Nanobody variants against a thioredoxin family protein

Target, a thioredoxin family protein from Rhodobacterales: MIKLLAFLFAVAVPTTASADLYLLMAEEDGCIWCERWNDEIAHIYPKTAEGRVAPLQRYDLHGETPDVVFERRVHFTPTFILVDDGRELGRIEGYPGEDFFWGLLSLMFDRANVSLDQKG

Starting nanobody, numbered sequentially along the chain: EVQLVESGGGVVQPGGSLRLSCAASGFTFSDSLMEWVRQAPGKGPEWVSSIVGKRGATLYADSVKGRFTISRDNSKNTLYLQMNSLRPEDTALYYCARGAFPFFSGPNDERDYSSQGTLVTVSS

Computed backbone of the complex, before any changes:
């Protein structure tokens, strides 16, 4: 009597966990307020709790559109879109200066139920 | 439910001052985006000022910069607008609102105005 030992080949299936939260910036050439945001915020952003939870990604408004389900078309630069799992959770259209931008961003995260307490 | 009740309007001479108040209830006030909007007779609504975030960051329309000051007292759930150096063109019905700076949007894009407004008349 030969007992057939089924060798369970555990294929390491990559997890498709796609909980990718990020901040998407629509920009374009000649956008003065995009340049101002870049000068004032861009170098700080990755060092903040907001930047660690939602890293910045960029696209050219006139170039290839990212694979995101927008609530509506993006017409304005800069526009900042909070994206989770390819879906827009909220946006800020325009750059109103440093202090007000941080206030709007914080409110957008709160409305989207994004916690700043936990980091991976 | 969101409730906003404004007060402090009245008749004042040019160069005078008024302080508007807006008592808020029915939502978390302390971090909210709060705004003052005015409507002059025969005109559409005009944004005046906003305050947002824990630090109370502020923004003003060019027409009121240096003359008006938005503030809030989180312990009283009250929004204020201090109006100095008033001019006849400041005559309007003033509303407070929980809303968004001008293109802020999200899954629940809520803008709540006070229902009545408070009338400010700047006249000799």

Every structure and binding outcome here is a computed prediction, not a measurement.

1. In which direction does D31N shift affinity for the target? Result: Upward; affinity likely rises. Binder Asp31 sits near the target's Asp110, one negative charge beside another, whereas neutral Asn31 rests against target Leu107. Relief of that repulsion plausibly explains the gain, even though binder Arg98 now approaches the similarly charged target Arg111. This candidate becomes the current lead.

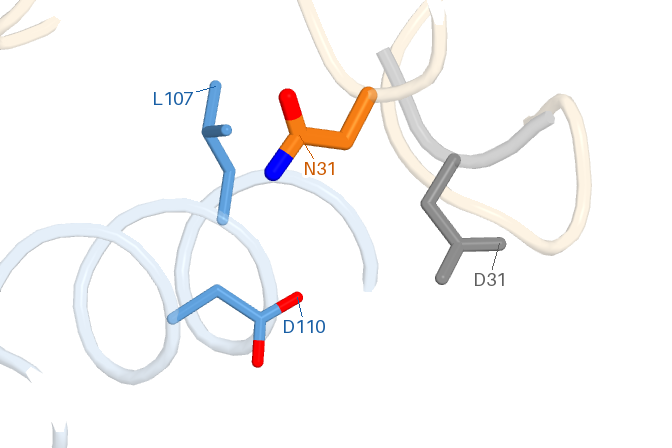
D31N beside target Leu107 and Asp110, with the old side chain gray, the new one orange and target residues blue. In every panel, a dashed line is a polar contact in that particular model; some don't hold up in repeat predictions, and the text doesn't count them.

2. How does the F101W candidate compare with the current lead? Result: It probably matches it. Binder Phe101 lies against target Leu107, Met108 and Arg111, while the larger tryptophan finds no lasting partner. Binder Asn31 and Phe104 also lose contacts, so the interface does not explain the tie. Phe101 stays.

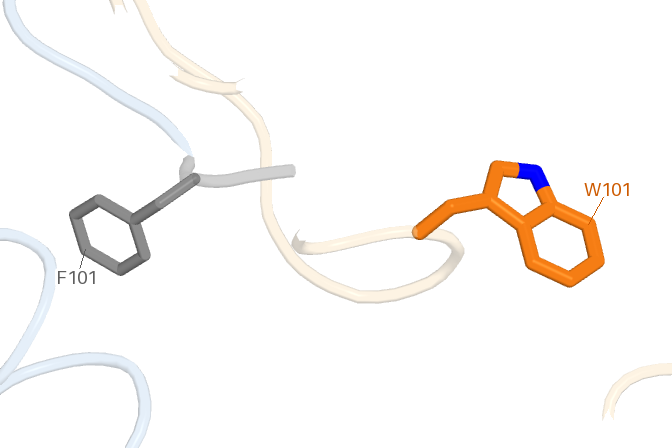
F101W, with the old binder laid onto the new pose and no target residue near enough to draw.

3. Is the binder improved by F104S+N108D? Result: It appears so; predicted binding strengthens. Binder Phe104 leans on Glu93 in a target strand, whereas Ser104 hydrogen-bonds to it, arguably a better match for a polar partner. Binder position 108 has no stable contact before or after. Binder Pro102 and Phe103 gain packing on target Gly90 and Ile92 respectively, while Asn31 leaves target Leu107. Neither swap can be credited alone, and both carry forward.

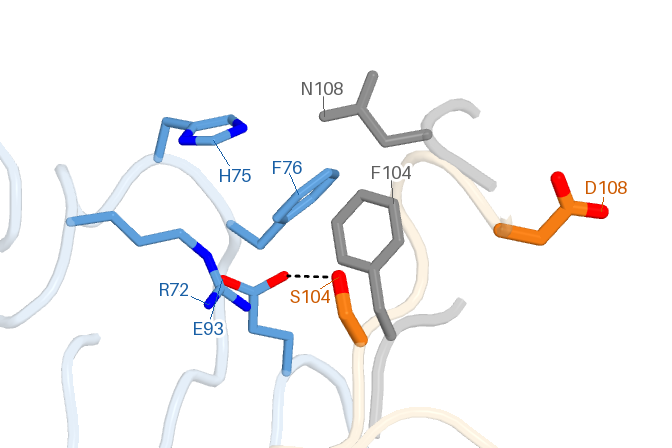
F104S+N108D with target Arg72, His75, Phe76 and Glu93.

4. Could F101P weaken the interaction? Result: Yes, it is predicted to. Binder Phe101 covers target Met108 and Arg111, but proline only grazes Arg111. The pose shifts, and binder Phe103 takes over that packing while losing its backbone hydrogen bond to target Glu93. Proline's constrained backbone may distort the loop. The swap is dropped.

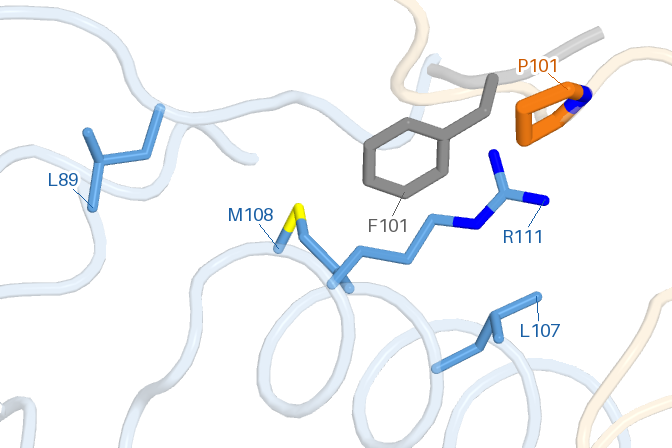
F101P with target Leu89, Leu107, Met108 and Arg111.

5. Would V52I make the nanobody bind any differently from the current lead? Result: Yes, far more weakly, by prediction. Binder Val52 nestles against Phe100, Gly103, Leu104 and Leu107 on a target helix. Isoleucine loses the Leu107 contact, and binder Pro102 leaves target Gly90. So large a penalty for an extra methylene suggests a tight fit where shape matters. Val52 stays.

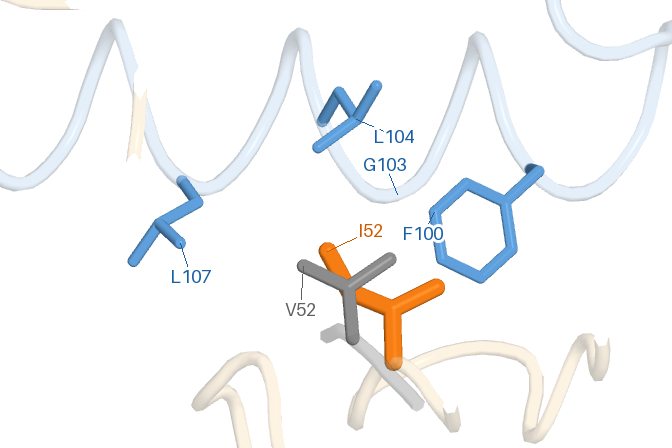
V52I with target Phe100, Gly103, Leu104 and Leu107.

6. Which way does binding move with F101R+S104D? Result: Downward, as modelled. Binder position 101 trades its packing on target Met108 and Arg111 for a positive charge near target Arg72. Binder Asp104 merely brushes target Glu93, where serine makes a hydrogen bond. Both swaps bring like charges together, so either could be responsible, and neither is kept.

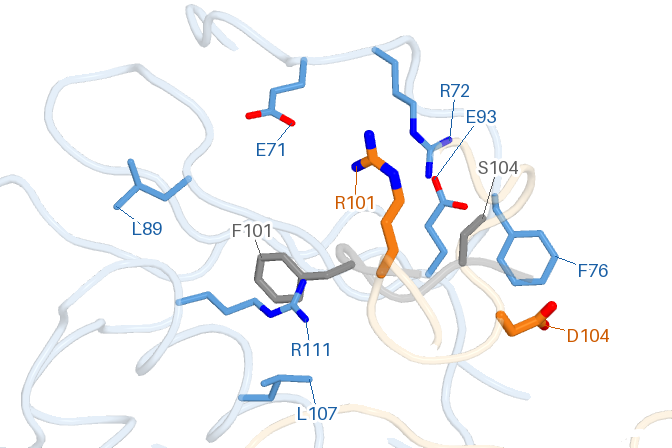
F101R+S104D with target residues including Arg72, Glu93, Leu107 and Arg111.

7. In which direction does S105D shift affinity? Result: Downward; affinity is expected to drop. Binder Ser105 only skims target Glu93, and aspartate makes no lasting contact. The pose moves, and binder Ser104 loses its hydrogen bond to Glu93, perhaps because the new carboxylate is repelled by that glutamate. The current lead stands.

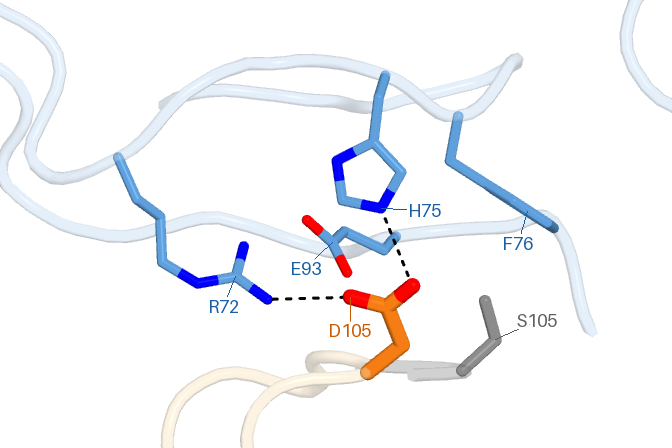
S105D with target Arg72, His75, Phe76 and Glu93.

8. How does A57D+F101L fare against the current lead? Result: It probably underperforms by a wide margin. In the lead, binder Ala57 sits against target Asp99 and Phe100, and binder Phe101 against target Met108 and Arg111. The candidate cannot be placed reliably on the target, so its contacts are unknown. An acid beside Asp99 could be repelled, but losing the aromatic ring may also matter. Both swaps are discarded.

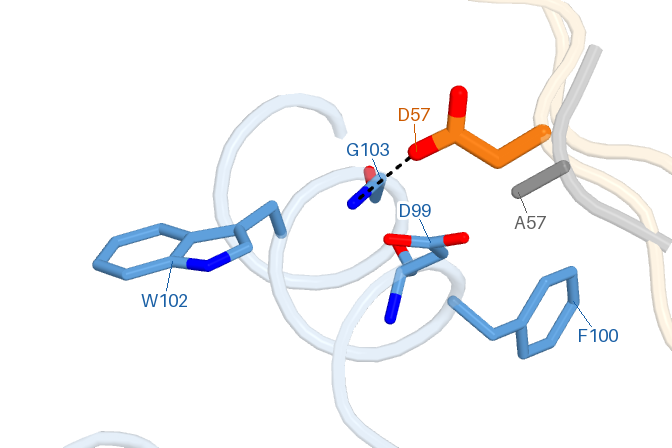
A57D with target Asp99, Phe100, Trp102 and Gly103.

9. Is the binder improved by F101G? Result: It appears not; predicted binding worsens. Glycine gives up the packing on target Met108 and Arg111, and binder Pro102 slides from target Gly90 and Arg91 to Leu104 and Leu107. Since tryptophan also loses the packing yet costs nothing, a large aromatic residue here may serve partly to shape the loop. Phe101 is retained.

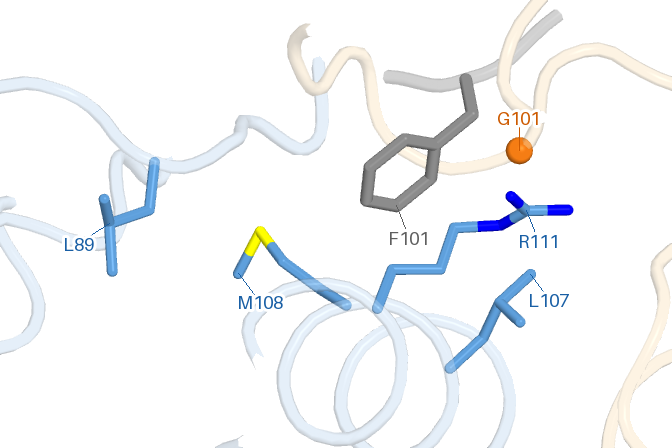
F101G with target Leu89, Leu107, Met108 and Arg111.

10. Could N31G+S104A weaken the interaction? Result: Yes, weaker binding is expected. In the current lead, binder Asn31 hydrogen-bonds to target Asp110, and binder Ser104 to target Glu93. Gly31 only grazes target Leu107, and Ala104 has no stable partner. Losing either polar side chain could account for the decline. The pair is not kept.

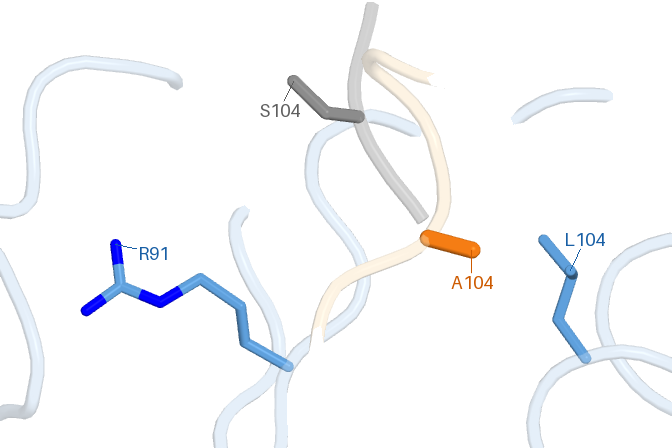
S104A with target Arg91 and Leu104, the old binder laid onto the new pose.

11. Would D109G make the nanobody bind any differently? Result: Yes, it is predicted to bind more strongly. Binder position 109 has no lasting target contact as either residue, so the effect seems indirect. Neighbouring Glu110 gains a salt bridge to target Arg72, and binder Pro102 settles against target Arg72 and Glu93. Packing on target Gly90 and Ile92 is lost, as is the earlier hydrogen bond from binder Ser104 to Glu93. Glycine's flexibility may let the loop rearrange. The swap joins the current lead.

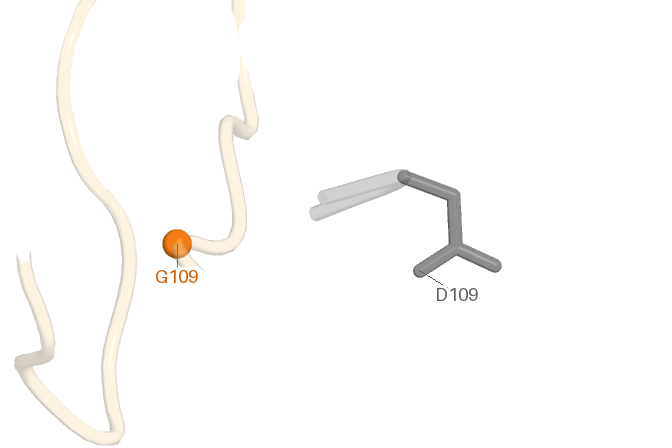
D109G, with the old binder laid onto the new pose and no target residue near enough to draw.

12. Which way does binding move with L33M+S50T? Result: Sharply downward, by prediction. Binder Leu33 presses against target Phe100 and Leu104, whereas methionine only brushes these and Leu107. Binder position 50 meets Phe100 as either serine or threonine. Looser packing at 33 or crowding by the added methyl at 50 could be the cause. Neither swap carries forward.

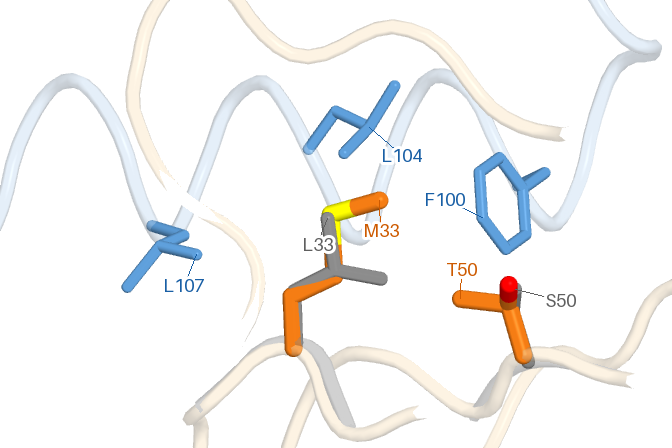
L33M+S50T with target Phe100, Leu104 and Leu107.

13. In which direction does S104Y shift affinity? Result: Downward; computed affinity drops. In the current lead, binder Ser104 hydrogen-bonds to the backbone of target Glu93, a residue that tyrosine scarcely reaches. The pose shifts, binder Pro102 leaves target Arg72 and Glu93, and binder Phe103 loses its backbone bond to target Arg91. A hydroxyl on a bulky ring apparently cannot stand in for serine's. Ser104 stays.

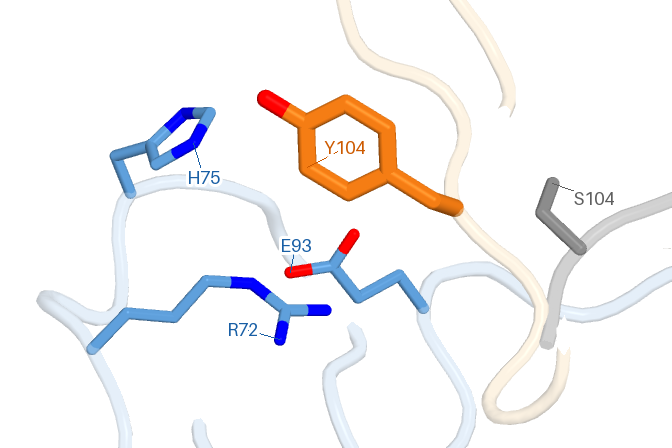
S104Y with target Arg72, His75 and Glu93, the old binder laid onto the new pose.

14. How does P102L compare with the current lead? Result: It probably underperforms. Leucine at binder position 102 keeps proline's contacts with target Arg72, Arg91 and Glu93, but binder Phe103 loses its backbone hydrogen bond to Arg91. Proline's rigidity may hold the loop in register with the target strand. The swap is set aside.

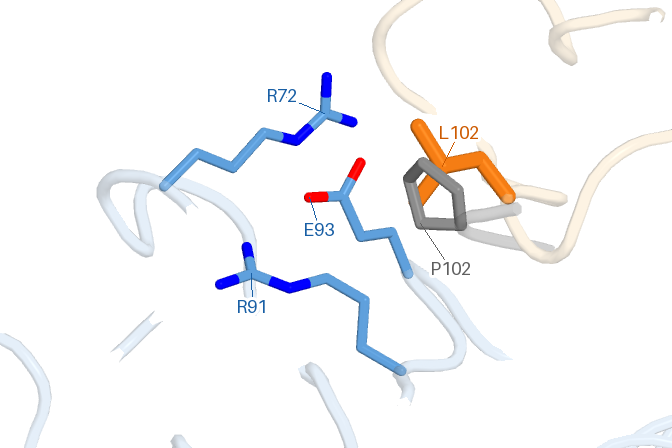
P102L with target Arg72, Arg91 and Glu93.

15. Is the binder improved by S50Y? Result: It appears not; predicted binding is far worse. Binder Ser50 tucks against target Phe100, and with tyrosine no dependable pose emerges. There are no new contacts to interpret, but the ring may simply lack room. Ser50 is retained.

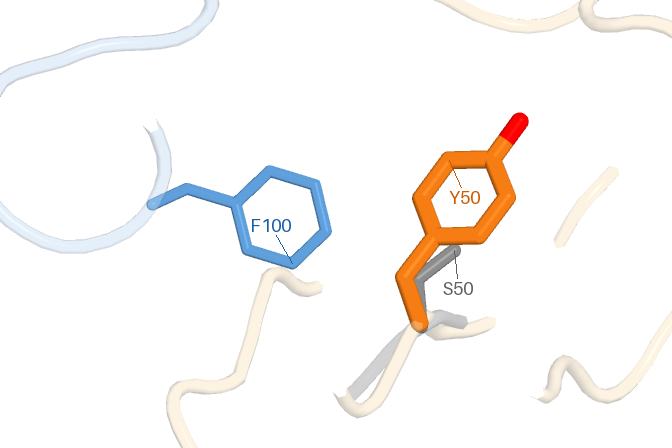
S50Y with target Phe100.

The best design overall is candidate 11, which carries D31N+F104S+N108D+D109G. It is predicted to bind far better than the start, with moderate confidence in its modelled interface.

Final nanobody: EVQLVESGGGVVQPGGSLRLSCAASGFTFSNSLMEWVRQAPGKGPEWVSSIVGKRGATLYADSVKGRFTISRDNSKNTLYLQMNSLRPEDTALYYCARGAFPFSSGPDGERDYSSQGTLVTVSS

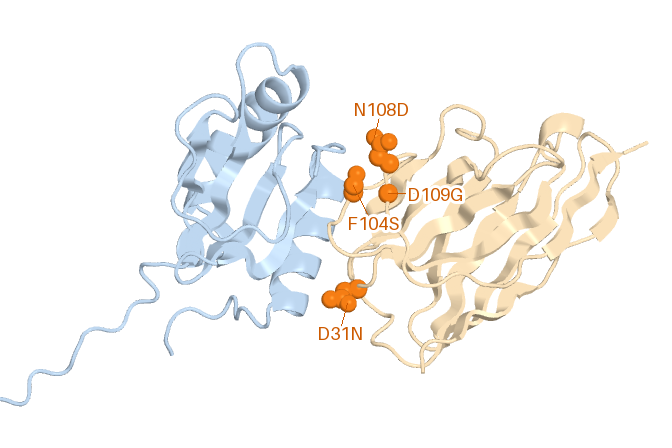
The final complex, with the target pale blue, the binder pale orange and side chains that differ from the start as orange spheres.

What does this target want from a binder? The predictions favor a close fit on the target helix around Phe100, Leu104 and Leu107, supplied by the binder's hydrophobic Leu33, Val52 and Leu59 and its small Ser50 and Ala57. Every candidate that alters this group fares far worse, though only V52I and S50Y are tested alone.

Along the target strand, they favor a binder loop with aromatic Phe101, rigid Pro102 and small, polar Ser104. Within that loop, Phe103 pairs its backbone with target Arg91 and Glu93 and packs against target Leu104, Leu107 and Met108. Neutral binder Asn31 suits target Asp110, and binder Glu110 reaches target Arg72 once flexible Gly109 precedes it.

The predictions argue against extra bulk at binder positions 50, 52 and 104, glycine or proline at 101, and acidic side chains near target Glu93 or Asp110.